# Substitutions in a minibinder against a Hikeshi-like domain-containing protein

The target is a Hikeshi-like domain-containing protein from Pentapetalae.

Target sequence: MFGVVFPNRSFPMDISSFAQIDTTHWILDMNTFVEVCIFLLNGLSLPPEKALAVYIQSPGSPFLYCGAVAFGRPSAVLQLPWPDPGGQMQLTADAAPISAKIGVSVEDLASLPSLDVAAEKRIERLALKVGENLFNFMQSFCGVDGSKLVVPIDILDRWFKKFQERSKRDPEYLKGFAL

Starting binder: SDEEEEEEEILAAFASVDQDDVNAALQELYENGSSNEEQRQFLAQVIRGIRRNEEEEEFRQAFKIVRGFRGRMRAEMREAGDDDDDDDVVVIDI

Folding the sequences together gives this model.
């Protein structure tokens, strides 16, 4: 059993709000909200090796994996990466209305690529921005011709010490790397 | 290790919350809550707590990546220094 809430849009709802397709798959028609909070109810109902995986589907597109919750992380707020909506609601005389969907499925935890696809992208961007900070620090010691830098042999230790000191003094410093 | 201890001090700034407290709050809202203003405000607070916990973990993972990169660069710089005409500096190809 699991609960779902769309932040600032709904109150917690449970599996009864979903259409059950089979014993391990549930689907709900939804607006294209940008986030979902999913959480396990009574954590004993899901084996430790299993996960509840969350997918979204825009009309005319395949399901996209967003993330999962499991025994070790029983709640999460997942960003929902809706593609640009087709925006237009053109209906032919024979066409049914098309709606967006969210799906929940029971899957093996080990088979999932990550627990939060959007978070992986944020982690990568954050690591790259920290790397840029290091490279810029090294360039402050630049002193050679051509495509080479001459830096003190302890440049990495100097950078890391400075980085740690700034992070301790200014909580907003780390958050600036996330932007 | 000393680096992991420094990392934990830096990460304390995220003011994360106990995951068991967050789950208990969601369970309570599901079982006994209603959609009044007080309960909606409490739900918003719980959601913010989950986001703070996720932010802290994201930075922890990013620090792990950066430590790995620094370790590999340090090893490469040590090998470059083995030719050793100038012990105070290292030359890095851009």

All structures and outcomes here are computed predictions, and none has been measured.

## Y30H + E54Q

Y30H + E54Q gives a predicted gain over the starting design. On binder helix 2, His30 keeps the tyrosine's hydrogen bond to target Asp14 and trades contact with target Phe39 for Met13. On helix 3, Gln54 still bonds to the backbone of target Val77 but no longer puts a negative charge near target Asp116. Relieving that repulsion may help, though neither substitution is tested alone. This mutant becomes the reference, the running best on which new mutants are built.

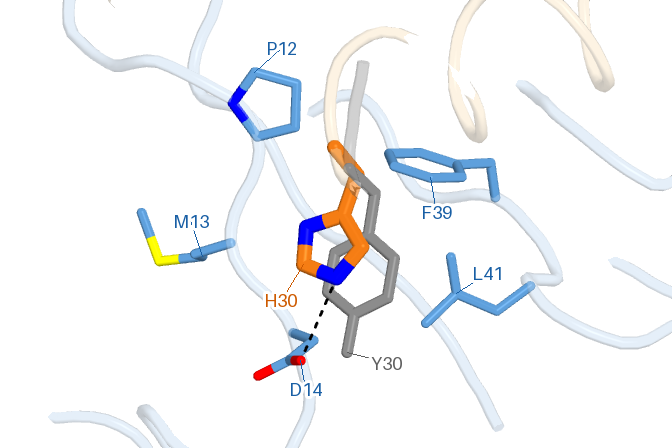
Y30H, with the old side chain gray, the new one orange and target residues including Met13, Asp14 and Leu41 blue. Dashes in these pictures mark polar contacts in a single prediction; the discussion ignores those that don't recur across predictions.

## L43I + D93E

The result for L43I + D93E is a predicted loss. Leu43, on binder helix 3, rests against target Phe11 and Pro12, whereas isoleucine reaches only Pro12. On the binder's strand, Glu93 touches target Lys148 without the salt bridge that aspartate makes. Both substitutions preserve chemistry, so shape and reach are the likely issue.

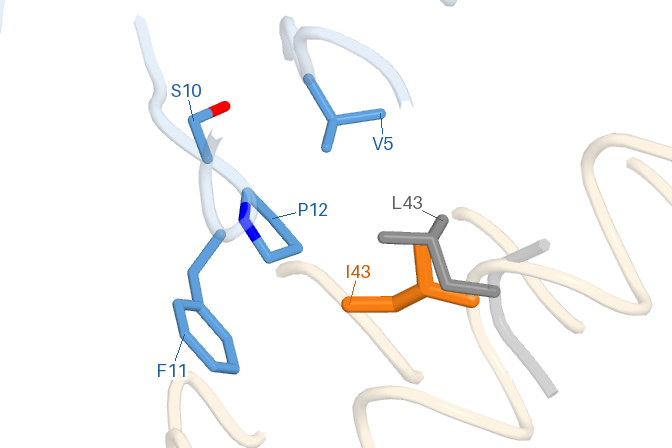
L43I beside target Phe11 and Pro12.

## A13M + Q27L + D86W

A13M + Q27L + D86W leaves the prediction about level, so the reference stays. Met13 on binder helix 1 picks up target Ser167 and Lys168, while Leu27 on helix 2 gives up glutamine's hydrogen bonds to the target backbone at Leu40 and Leu41. These effects may cancel. Binder loop position 86 makes no lasting contact either way.

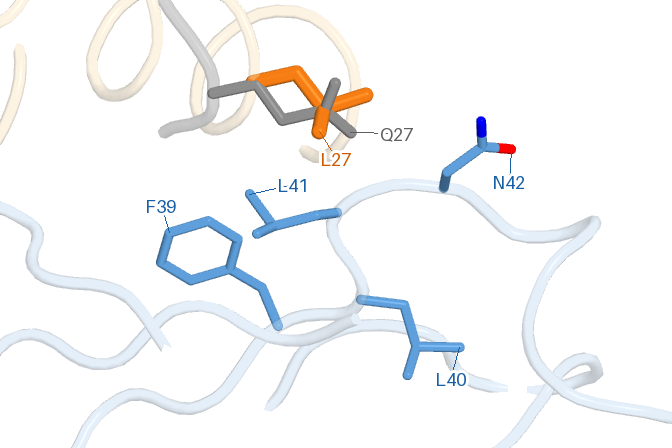
Q27L beside target Leu40 and Leu41.

## I10Y + Q27L + R67F

With I10Y + Q27L + R67F comes a predicted loss. Binder Tyr10 meets target Gln164, which isoleucine only grazes, and binder Phe67 reaches target Phe160, where arginine has no stable partner. Binder Leu27 again drops the backbone hydrogen bonds. Since Q27L also appears in a neutral mutant, the new aromatics are suspects, but their contacts do not explain the loss.

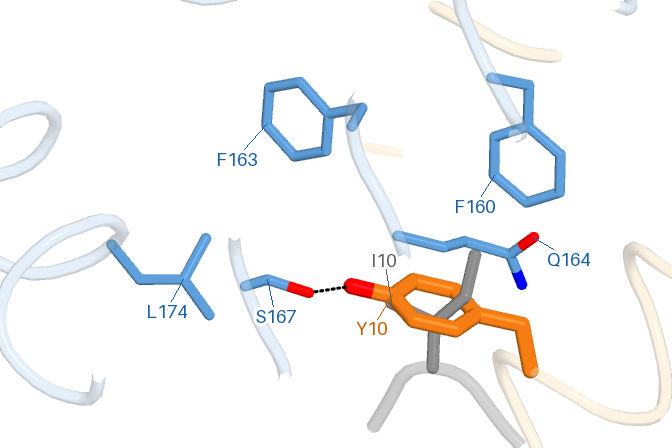
I10Y near target Phe163, Gln164 and Ser167.

## I10V + E58D + I92L

I10V + E58D + I92L makes no real predicted difference and is not kept. Binder Val10 fits among target Phe163, Gln164, Ser167 and Leu174. On helix 3, the shorter Asp58 retains the salt bridge to target Arg122, shedding both the nearby like charge of target Asp116 and contact with Ala119. Binder Leu92 preserves the backbone pairing with target Leu149. Each position seems able to do its job with a close chemical relative.

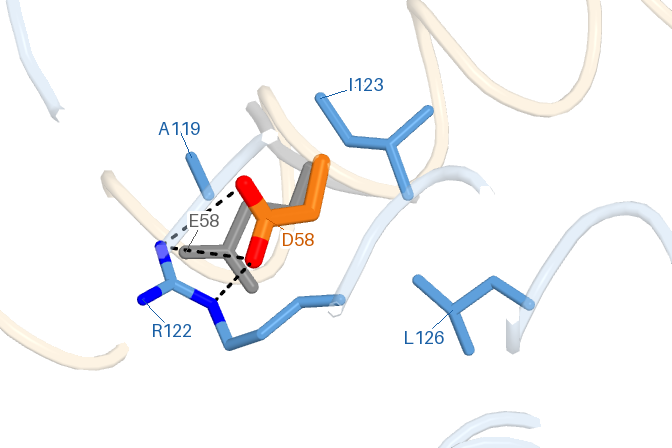
E58D beside target Ala119, Arg122 and Ile123.

## N23T + F59Y + V66T

N23T + F59Y + V66T produces a predicted gain. On binder helix 3, Tyr59 keeps a ring against target Leu126 and Leu174 and adds a hydrogen bond to the Leu174 backbone. On helix 2, Thr23 replaces asparagine's bonds to the backbone of target Leu40 and Pro74 with one to Ser75. Binder Thr66 touches target Ala127 and Val130 just as valine does.

Tyrosine plausibly suits a hydrophobic patch with backbone exposed at its edge, but the credit cannot be divided. All three substitutions carry forward into the new reference.

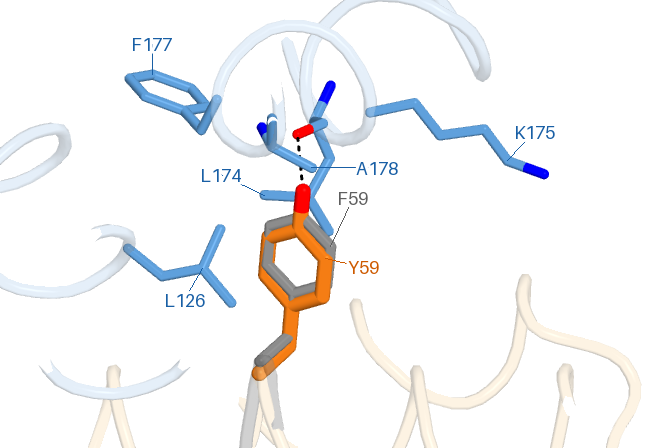
F59Y among target Leu126, Leu174 and Lys175.

## I50Q + I94L

A predicted loss follows I50Q + I94L. Gln50 on binder helix 3 stays against target Ala76 and Val77 and adds a hydrogen bond to the Ser75 backbone, which may not repay placing an amide on a nonpolar patch. The binder's terminal Leu94 keeps isoleucine's contacts with target Ser147 through Leu149. Elsewhere, binder Tyr59 loses its hydrogen bond.

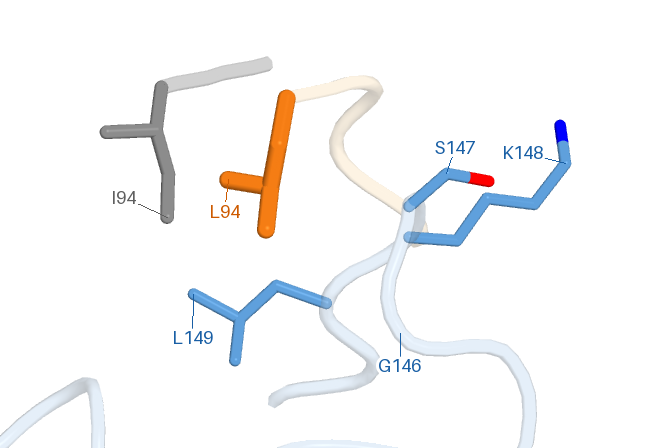
I94L beside target Ser147, Lys148 and Leu149.

## E3F + V89A

E3F + V89A brings a large predicted loss. In the reference, binder Glu3 lies on target Phe160 near Asp157, and Val89 in the binder's strand covers target Val150 and Val151. The mutant cannot be placed reliably, so its contacts are unknown. Alanine may leave the strand underpacked, but the phenylalanine could also be responsible.

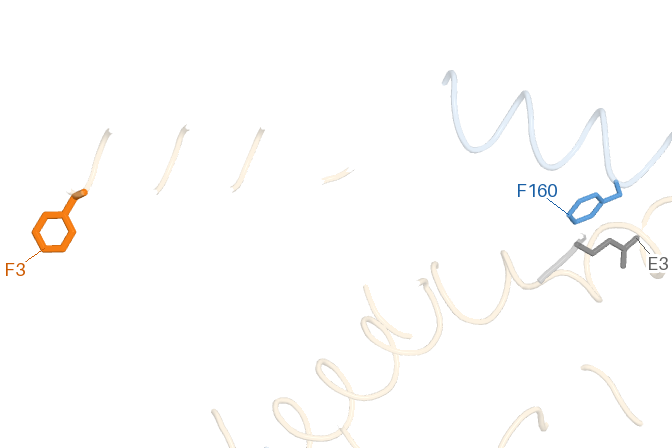
E3F near target Phe160, with the mutant overlaid on the reference pose.

## I10F + D20R + Q39S

For I10F + D20R + Q39S, the predicted loss is large. Binder Ile10 now sits among target Gln164, Ser167, Lys168 and Leu174, and phenylalanine retains only Ser167 and Leu174. Binder Glu6 also loses its packing on target Phe160 and Gln164, suggesting that the ring displaces helix 1. Binder Arg20 finds no partner where aspartate brushes target Pro74, and binder Ser39 maintains contact with target Phe11.

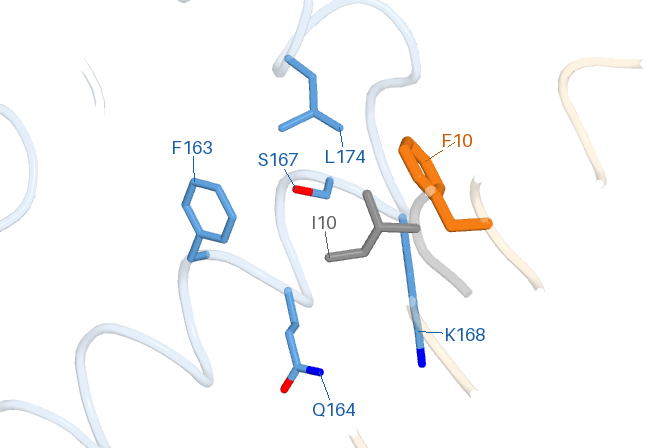
I10F among target Gln164, Ser167, Lys168 and Leu174.

## E7S + Q61V + I65V

E7S + Q61V + I65V registers a predicted loss. Binder Ser7 lacks glutamate's contact with target Phe160, and neighboring Glu6 loses its salt bridge to target Lys168. On helix 3, Val61 still meets target Ile123, but Val65 hardly reaches target Ala127. The shorter side chains probably leave the fit looser.

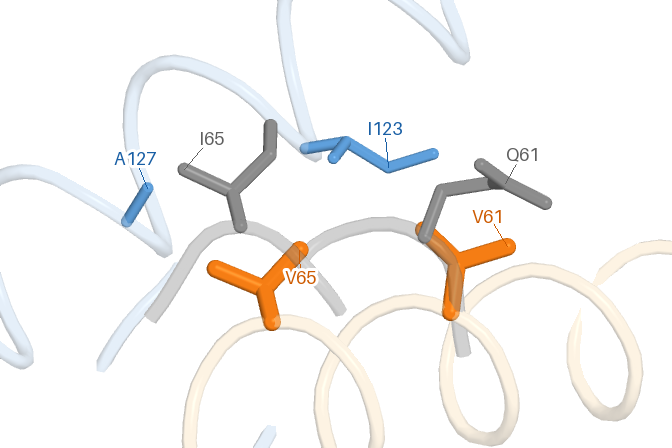
I65V and Q61V beside target Ile123 and Ala127.

## I10F + F63L

I10F + F63L comes out as a predicted loss. Binder Phe10 merely skims target Lys168, and Leu63 on helix 3 keeps target Phe163 but lets go of Leu174. Binder Glu6 loses its bonds to target Gln164 and Lys168. All three mutants with an aromatic at position 10 fall behind while the valine mutant holds level, which suggests limited room there, although other substitutions accompany each.

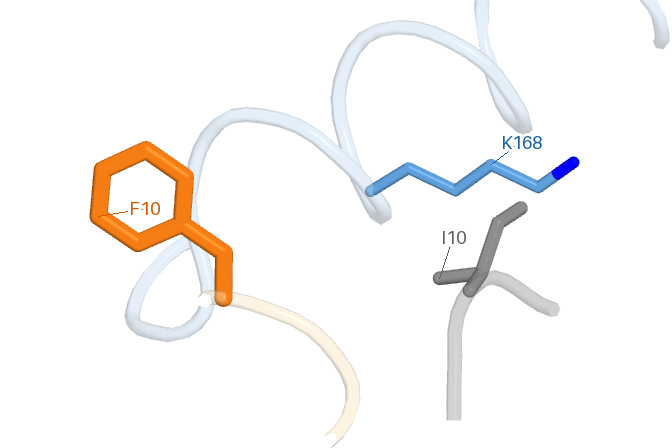
I10F near target Lys168, with the reference binder overlaid on the mutant pose.

## V22T + L26A + Y59I

V22T + L26A + Y59I leads to a large predicted loss. On binder helix 2, Ala26 gives up leucine's contact with target Phe39, and Thr22 loses a faint touch on target Ser75. Binder Ile59 still meets target Leu174, but without the hydrogen bond or the contact with target Leu126. Thinning two separate patches at once may account for the size of the drop.

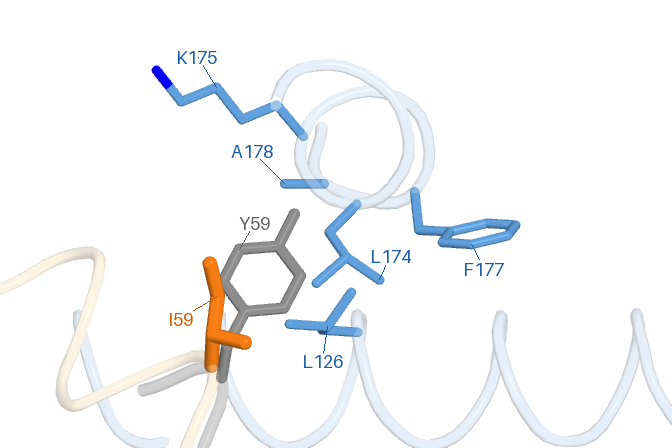
Y59I near target Leu126 and Leu174.

## H30Y + Y59E + Q61R

The prediction for H30Y + Y59E + Q61R is a large loss. The binder adopts a different pose in which none of the three holds onto the target, abandoning their sites at target Asp14, Leu174 and Ile123, respectively. Binder Tyr30 is accommodated in the starting design, so a likelier cause is the charged Glu59 facing target leucines, though binder Arg61 may contribute.

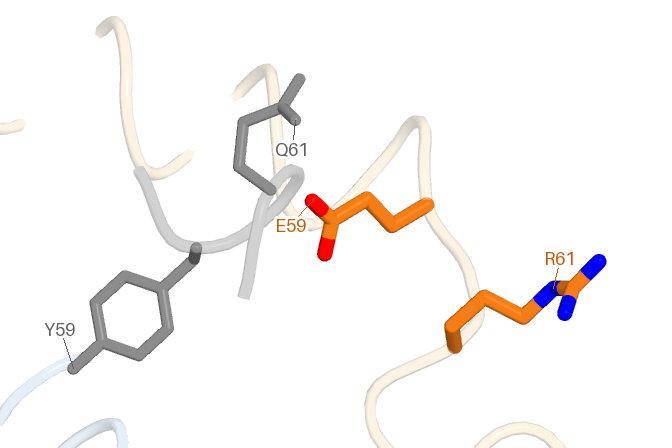
Y59E and Q61R, with the reference binder overlaid on the mutant pose and no target residue near enough to draw.

## Q19M + T23W + I50L

Q19M + T23W + I50L shows a large predicted loss. In the reference, binder Gln19 and Thr23 hydrogen-bond to the target's Gly72 backbone and Ser75, respectively. Both bonds disappear: Met19 lies on target Phe39 and Ser75, and Trp23 moves to the patch around target Pro12, Asp14 and Leu41. Binder Leu50 keeps target Val77 but swaps Ala76 for Phe39 and Ser75. The new contacts probably reflect a helix 2 shifted to make room for tryptophan.

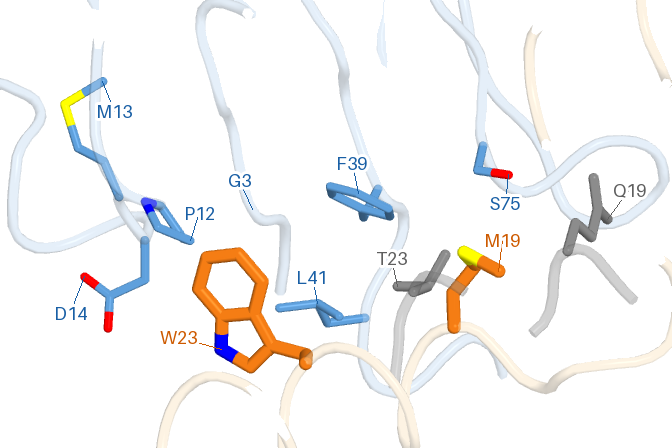
T23W and Q19M near target Asp14, Phe39 and Ser75, with the reference binder overlaid on the mutant pose.

## L26Y + I94A

A large predicted loss accompanies L26Y + I94A. Binder Tyr26 extends beyond target Phe39 to Pro12, Met13 and Leu41 and bonds to Asp14. These are the partners of binder His30 in the reference, so the ring may be intruding on an occupied site. Binder Ala94 keeps its backbone bond to target Ser147 but no longer covers Lys148 and Leu149, possibly loosening the strand's end.

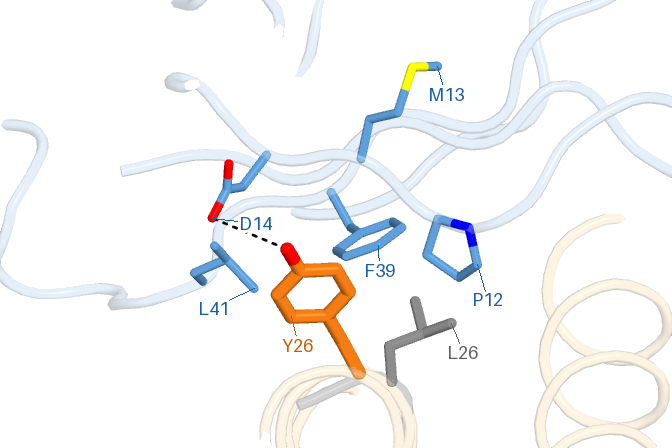
L26Y near target Asp14, Phe39 and Leu41, with the reference binder overlaid on the mutant pose.

## E6A + S34E + Y59Q

E6A + S34E + Y59Q yields a large predicted loss. No trustworthy pose emerges, so only the old contacts offer clues. Alanine cannot reproduce binder Glu6's bonds to target Gln164 and Lys168, and glutamine lacks the ring that binder Tyr59 lays on target Leu126 and Leu174. Ser34, in a binder loop, only grazes target Phe11.

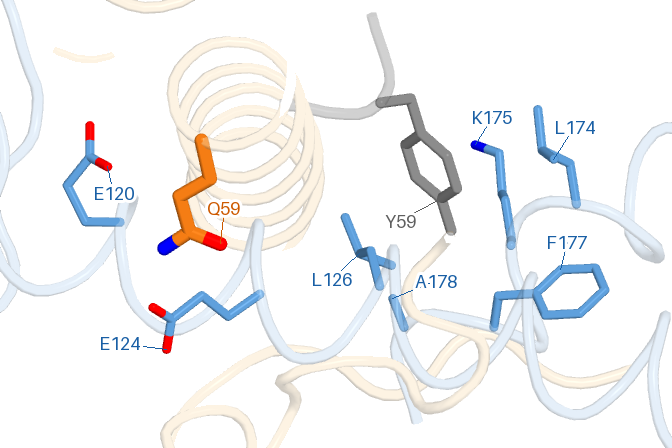
Y59Q near target Leu126 and Leu174, with the mutant overlaid on the reference pose.

## The final design and what this target wants

The best design carries N23T + Y30H + E54Q + F59Y + V66T, a large predicted gain over the start, with a confidently modelled interface.

Final binder: SDEEEEEEEILAAFASVDQDDVTAALQELHENGSSNEEQRQFLAQVIRGIRRNQEEEEYRQAFKITRGFRGRMRAEMREAGDDDDDDDVVVIDI

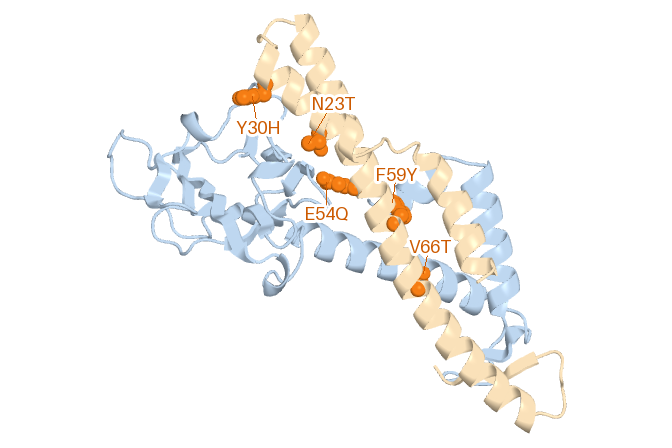
The whole final complex, with the target pale blue, the binder pale orange and the side chains that differ from the start as orange spheres.

Because every mutant combines substitutions, preferences at single positions are inferences. On binder helix 1, the predictions favor a compact aliphatic residue at position 10, with Glu6 reaching target Gln164 and Lys168. On helix 2, they favor modest hydrogen-bonding side chains at 19, 23 and 30, and leucine at 26 against target Phe39.

On helix 3, they favor Leu43 and Ile50 on the nonpolar patches at target Phe11 and Val77, a neutral amide at 54 near target Asp116, and aromatics at 59 and 63 around target Leu174, with tyrosine at 59 also bonding to the backbone. The binder's tail pairs with the target backbone from Ser147 to Ile153 and fares best with branched hydrophobics, Val89 and Ile94, alongside.

The predictions disfavor aromatics at binder positions 10, 23 and 26, alanine at 6, 26, 89 or 94, and removal of the ring at 59. Added contacts are a poor guide when they come at the expense of the existing fit.